# Mutating a nanobody against a CdiI immunity protein

The target was a CdiI immunity protein domain-containing protein from an unclassified Frigoribacterium.

Target sequence: MVRGFRGFPRRRDANVGEPRRSQAWRDLVDRVLVELNALDPYGLEPGAEDGAPWDEYELEAVPMVRELIVARGITGDRVDAIWTVWFGETLSGRTDPSRFEEFLARLNAMGPWPDERS

Starting nanobody, numbered sequentially rather than by an antibody scheme: EVQLVESGGGVVQPGRSLRLSCAASGFTLIYYFMHWVRQAPGKGLEWIGNIFGGTLKNYNPSLKSLVTISRDDSTNTLYLQMNSLRAEDTAIYYCARSRRFNLPADYWGKGTLVTVSS

Predicted structure:
């Protein structure tokens, strides 16, 4: 469906039903940001001197962390659903398949997961 | 301060092509979704397409074969190329900025009028 410019739905913030933020939760978000920044599918160079802010991909990282905690892992389909909300396309479609697979593996290796019930 | 200024509108004969410009100041275009939107007389807004980062472009499927969105990062200017113009393409054309695909535009230009008339 082509998205018009009239009243896009407000983003569904990752904080719907989100537990209180802890240092462990914040650390996990930062670790996911490291992986997203390494992937950098749009070439925004987060954190570089002439690039985007280091946390440019935080809108995407937070819901990925929520999924990692709640589901004790994340699938490529869930990553792509999150990506599509913010960018209108899948991450897997933007990324070399082996890089996407490695990204997923790195996210799923980040356990043990903090804070299932804070 | 953020400003968006469209230009390049005017009267053009059916079947001709026209390129519109949107000069942006106060921010760097590549970090935002930049949209083209038009409003025909007595009609609602019609989304034309957008561009983000290095290579992401999306188009209204009904217009995709007739329009091209591009950007010149050195001049921070957005472009809309329109081909095979018809009377129904008569509209005020706006550029607009949003942080992400699904978020509402936070800044709009004042628009440039295109009239397709013999």

All structures and binding changes described here were predicted by computation, not observed in experiments.

## 1. A96->V and L103->K

With A96->V and L103->K in CDR3, the nanobody was predicted to be a far weaker binder than the starting sequence, which remained the parent. L103 had rested against target W86, while A96 had no consistent partner. The variant could not be placed reliably on the target. A charged lysine may have suited the tryptophan ring poorly, but valine could also have disturbed the base of the loop.

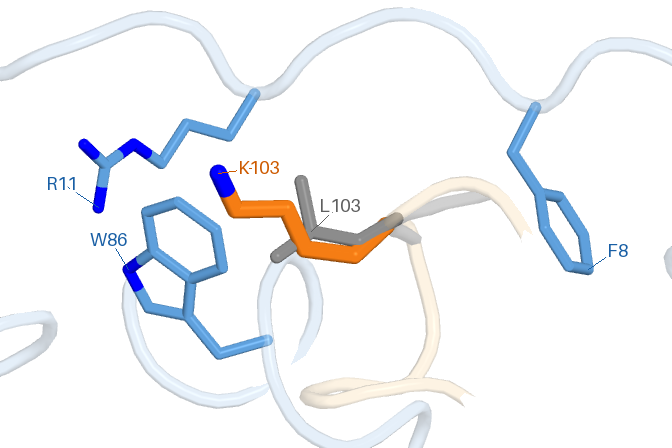
L103->K overlaid on the parent pose near target F8, R11 and W86, with the old side chain gray, the new one orange and target residues blue. In every panel, a dashed line is a polar contact in that particular model; some don't hold up in repeat predictions, and the text doesn't count them.

## 2. Y31->L and T55->G

Y31->L in CDR1 and T55->G in CDR2 made the nanobody a much tighter binder in the model. Leucine kept the tyrosine's packing against target L44 and A52, but gave up contact with G51 and hydrogen bonds to the D50 and A52 backbones. Glycine lost the threonine's hydrogen bond to target R94, and binder F101 left target R3.

Meanwhile, binder G54 gained a backbone-to-backbone hydrogen bond with target Y42. A flexible glycine next door may have allowed this, although neither mutation was tested alone. Both entered the parent sequence.

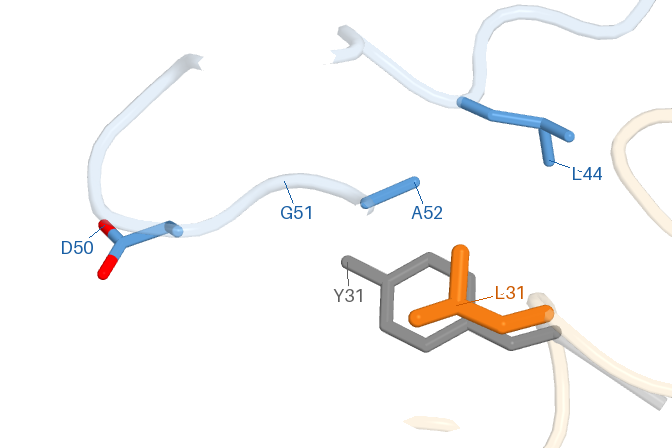
Y31->L beside target L44, D50, G51 and A52.

## 3. A105->R and Y107->I

The variant carrying A105->R and Y107->I in CDR3 fell far short of the parent sequence in predicted binding. A105 had only grazed target P9 and R10, and Y107 had grazed target R11. No dependable bound structure emerged. Placing arginine near target arginines may have caused repulsion, or losing the tyrosine may have altered the loop's shape.

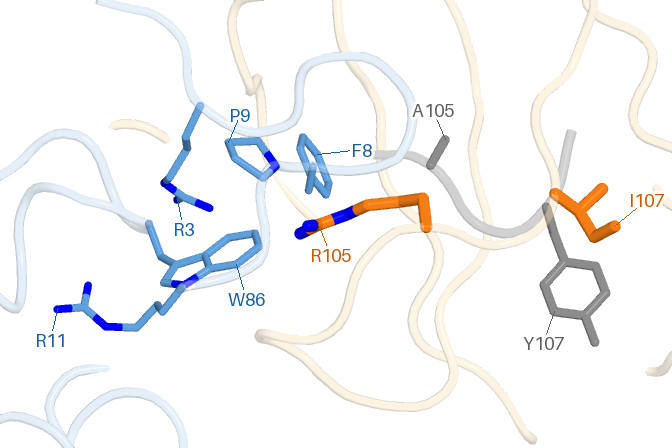
A105->R and Y107->I with target R3, F8, P9, R11 and W86.

## 4. F101->I

Adding F101->I to CDR3 was expected to make binding tighter. Both residues packed against target F87 and G88 and formed a backbone-to-backbone hydrogen bond with W86. Isoleucine traded contact with target V2 for packing against G4 and W86, which suggested that a compact, branched side chain fitted this surface better than a ring. The mutation was carried forward.

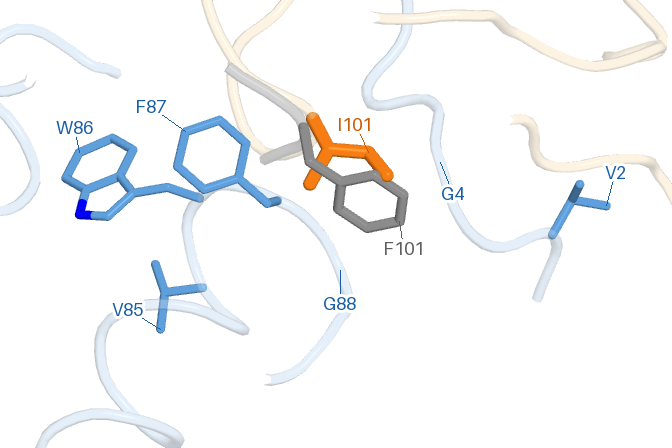
F101->I among target V2, G4, V85, W86, F87 and G88.

## 5. R99->I

As a variant of the parent sequence, R99->I in CDR3 was computed to be a much weaker binder. The arginine had formed a salt bridge with target E56, hydrogen-bonded to its backbone and leaned on target L59. Isoleucine could supply neither polar interaction, probably explaining why the model found no convincing way to dock it.

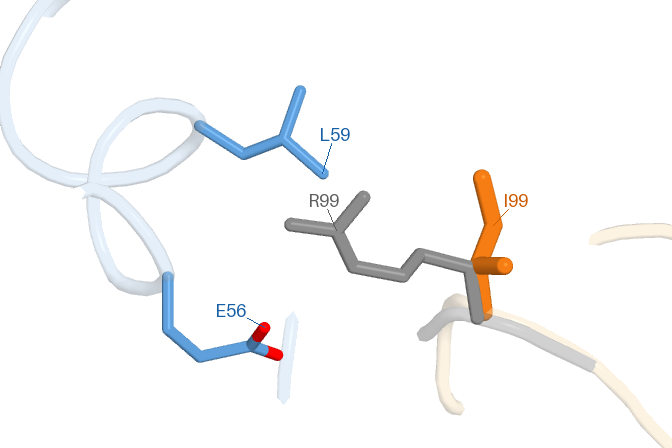
R99->I superimposed on the parent pose, with target E56 and L59.

## 6. L31->Y and L56->V

Restoring tyrosine with L31->Y in CDR1, together with L56->V in CDR2, loosened predicted binding greatly. Y31 kept target L44, exchanged A52 for G51 and hydrogen-bonded to the D50 backbone. Binder L56 had spanned target Y42 and E89, whereas the shorter valine reached only Y42. Binder G54 also lost its backbone bond to target Y42, and framework W47 lost target R3. This pair alone could not show which mutation did the damage.

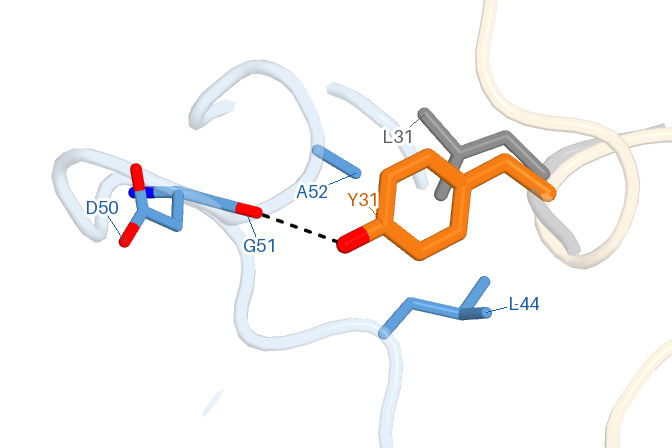
L31->Y beside target L44, D50, G51 and A52.

## 7. G55->A

With G55->A in CDR2, the binder underperformed the parent sequence in the prediction. Glycine and alanine both merely brushed target R94, so the contacts did not explain the decline. One possibility was that this turn favored a backbone conformation most easily adopted by glycine.

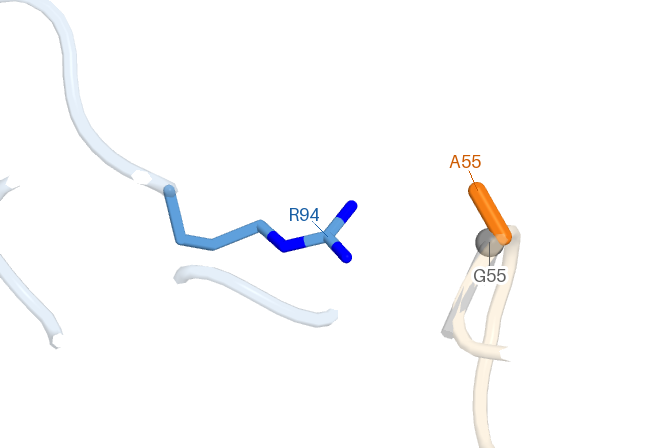
G55->A next to target R94.

## 8. G54->W and P104->M

Introducing G54->W in CDR2 and P104->M in CDR3 was expected to weaken binding. Tryptophan kept the backbone bond to target Y42, added packing against Y42 and G43, and bonded through its backbone to R94. Methionine lay against target R6, whereas proline had met R10. Binder H35 and W47 lost target F5 and V2, respectively. The extra CDR2 contacts thus brought no net benefit, though the cost could not be assigned to either mutation.

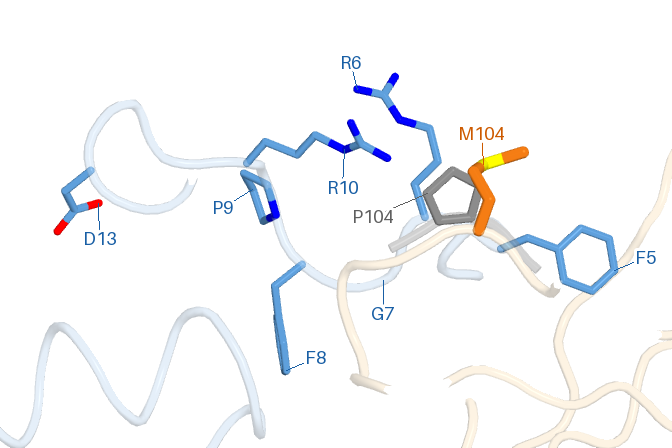
P104->M with target F5, R6, G7, F8, P9, R10 and D13.

## 9. F52->L

The F52->L variant in CDR2 was predicted to be a far weaker binder. The phenylalanine had nestled among target Y42, L44 and F87, and with leucine the bound arrangement became uncertain. Leucine preserved hydrophobic character, so the size and flat face of the ring probably mattered for bridging this patch.

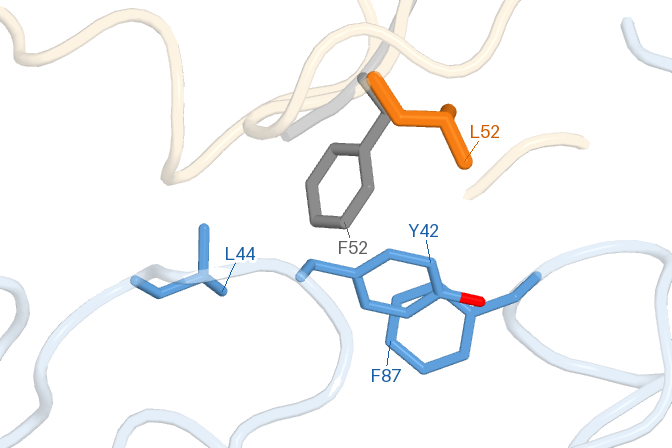
F52->L overlaid on the parent pose, with target Y42, L44 and F87.

## 10. R100->L

R100->L in CDR3 made the modelled nanobody a far looser binder. R100 had formed salt bridges with target E56 and E60, hydrogen-bonded to the E56 backbone and packed against W86 and F87. The variant yielded no trustworthy complex. Arginine appeared to suit this site by laying a long side chain along the aromatic rings while presenting a positive charge to the acids, which leucine could not do.

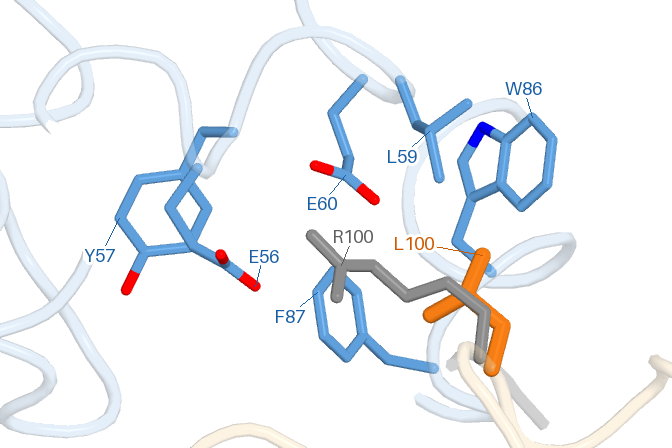
R100->L placed on the parent pose, with target E56, Y57, L59, E60, W86 and F87.

## 11. G53->V

With G53->V in CDR2, the binder was predicted to perform much like the parent sequence. Glycine had skimmed target Y42 and L44. Valine packed against Y42, and the backbone of binder G54 gained a hydrogen bond to target R94. However, binder F52, H35 and W47 lost target L44, F5 and R3, respectively. Gains and losses seemed to cancel, and the mutation was not kept.

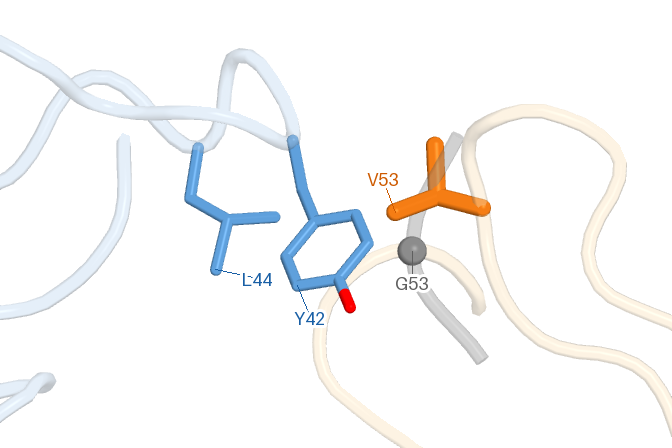
G53->V near target Y42 and L44.

## 12. L56->Y and R100->K

Adding L56->Y in CDR2 and R100->K in CDR3 was expected to make binding much weaker. L56 had fitted against target Y42 and E89, and R100 had engaged target E56, E60, W86 and F87. The variant's placement was too uncertain to give new contacts. Tyrosine may have been too bulky, or lysine may have failed to reproduce arginine's hydrogen bonding despite sharing its charge.

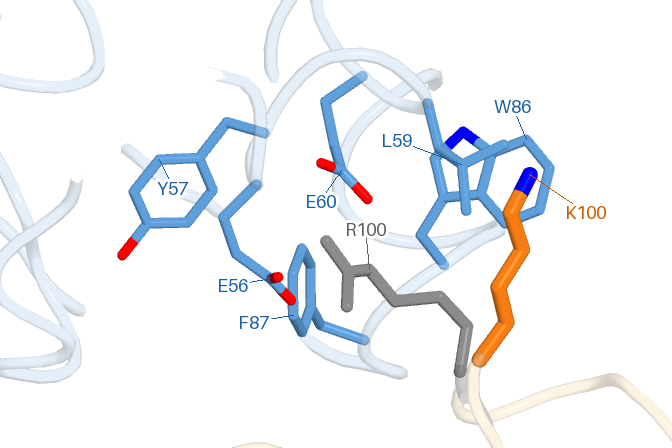
R100->K overlaid on the parent pose, with target E56, Y57, L59, E60, W86 and F87.

## 13. L56->V

On its own, L56->V in CDR2 gave a far weaker predicted binder. As in variant 6, valine retained target Y42 but lost E89, binder G54 lost its backbone bond to Y42, and binder W47 lost target R3. Shortening this side chain was therefore enough to cause a large drop, perhaps by shifting CDR2, and the earlier result did not establish that L31->Y was harmful.

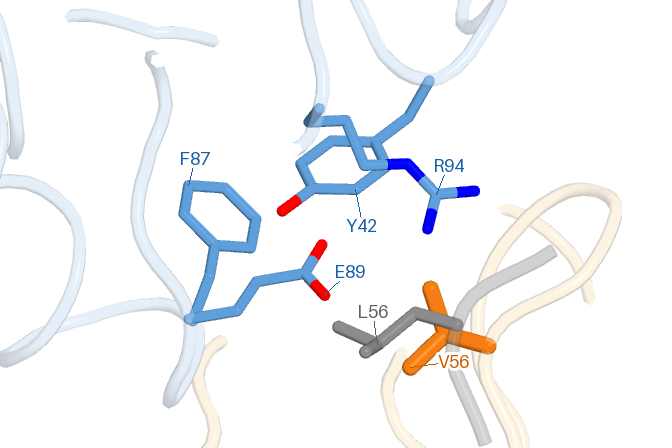
L56->V with target Y42, F87, E89 and R94.

## 14. P104->Y

P104->Y in CDR3 loosened computed binding sharply. Proline had sat against target R10, and the tyrosine variant had no well-defined position on the target. Proline's rigid ring may have held CDR3 in shape, or a larger residue may have crowded the site. Either reading fitted the decline in variant 8, which included methionine here.

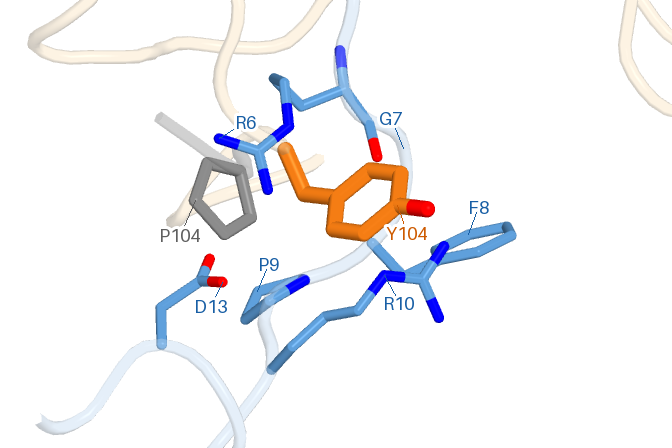
P104->Y superimposed on the parent pose, with target R6, G7, F8, P9, R10 and D13.

## 15. I30->R

With I30->R in CDR1, the binder outperformed the parent sequence in the model. Isoleucine had made only glancing contact with target L44. Arginine reached further, forming a salt bridge with target E45 and a hydrogen bond to the G43 backbone. Binder G54 also gained a backbone hydrogen bond to target R94, but that bond had appeared without net benefit in variants 8 and 11, so arginine's own contacts were the likelier cause. This variant became the parent sequence.

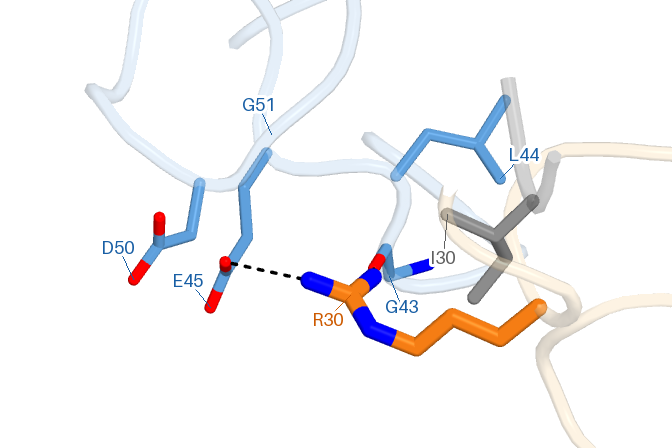
I30->R beside target G43, L44, E45, D50 and G51.

## 16. F33->P and R100->K

Combining F33->P in CDR1 with R100->K in CDR3 was expected to weaken binding severely. F33 had packed against target F87, which binder R100 also touched while pairing with target E56 and E60. The model could not settle on a complex. Proline removed an aromatic ring and may have distorted the backbone, but lysine had also been present in variant 12, and their effects were never separated.

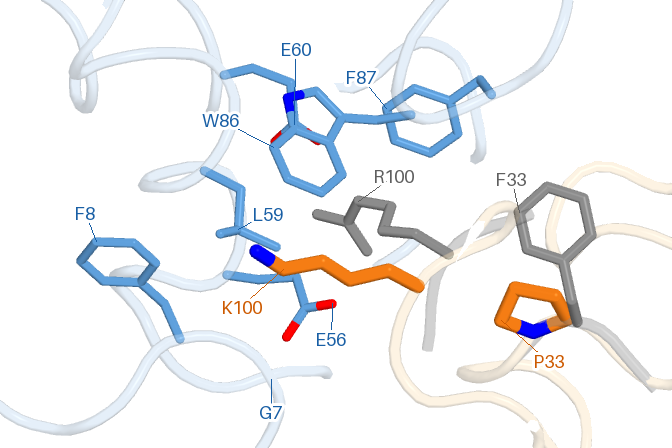
R100->K and F33->P placed on the parent pose, with target G7, F8, E56, L59, E60, W86 and F87.

## 17. F52->R

As a variant of the parent sequence, F52->R in CDR2 was predicted to be a much weaker binder. Arginine retained target L44 and F87 and formed a salt bridge with E56, but lost Y42. Binder L56 also came away from target Y42 and E89, while binder I101 and P104 picked up target G4 and R10, respectively. The new salt bridge apparently could not repay the lost CDR2 packing, again pointing to the value of the ring.

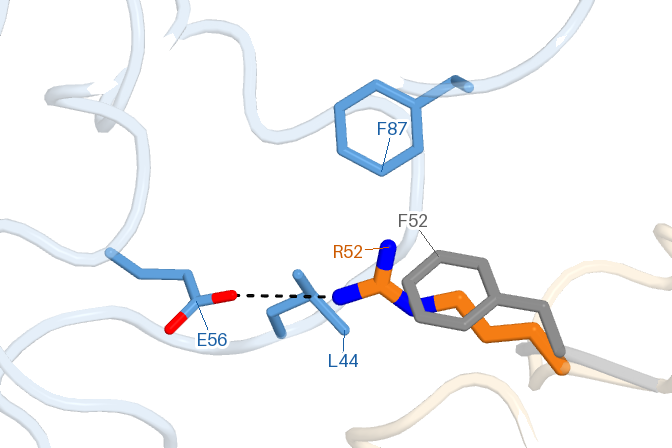
F52->R with the parent binder overlaid on the variant's pose, near target L44, E56 and F87.

## What the target wants from a binder

The best design carried I30->R, Y31->L, T55->G and F101->I. It was predicted to bind far better than the start, with a confidently modelled interface.

Final sequence: EVQLVESGGGVVQPGRSLRLSCAASGFTLRLYFMHWVRQAPGKGLEWIGNIFGGGLKNYNPSLKSLVTISRDDSTNTLYLQMNSLRAEDTAIYYCARSRRINLPADYWGKGTLVTVSS

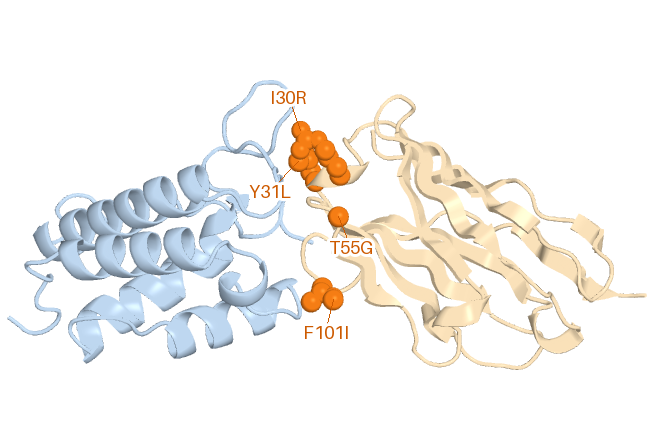
The whole final complex, with the target pale blue, the binder pale orange and side chains that differ from the start as orange spheres.

In CDR3, the predictions favored arginines at 99 and 100, facing the target's acidic helix at E56 and E60. Binder I101, N102 and L103 gathered around target W86, with isoleucine preferred to phenylalanine at 101 and proline best retained at 104.

At the target's hydrophobic patch of Y42, L44 and F87, they favored phenylalanine at binder position 52 and the reach of leucine at 56, with binder L31 and F33 completing the packing. Glycine was preferred at 55, beside the backbone bond from binder G54 to target Y42. At the rim, arginine at binder position 30 paired with target E45.

The predictions argued against hydrophobic replacements for the CDR3 arginines, removing the ring at 52, shortening 56 and putting a bulky residue at 104. Added contacts were no guarantee of stronger predicted binding, particularly when existing packing was lost in exchange.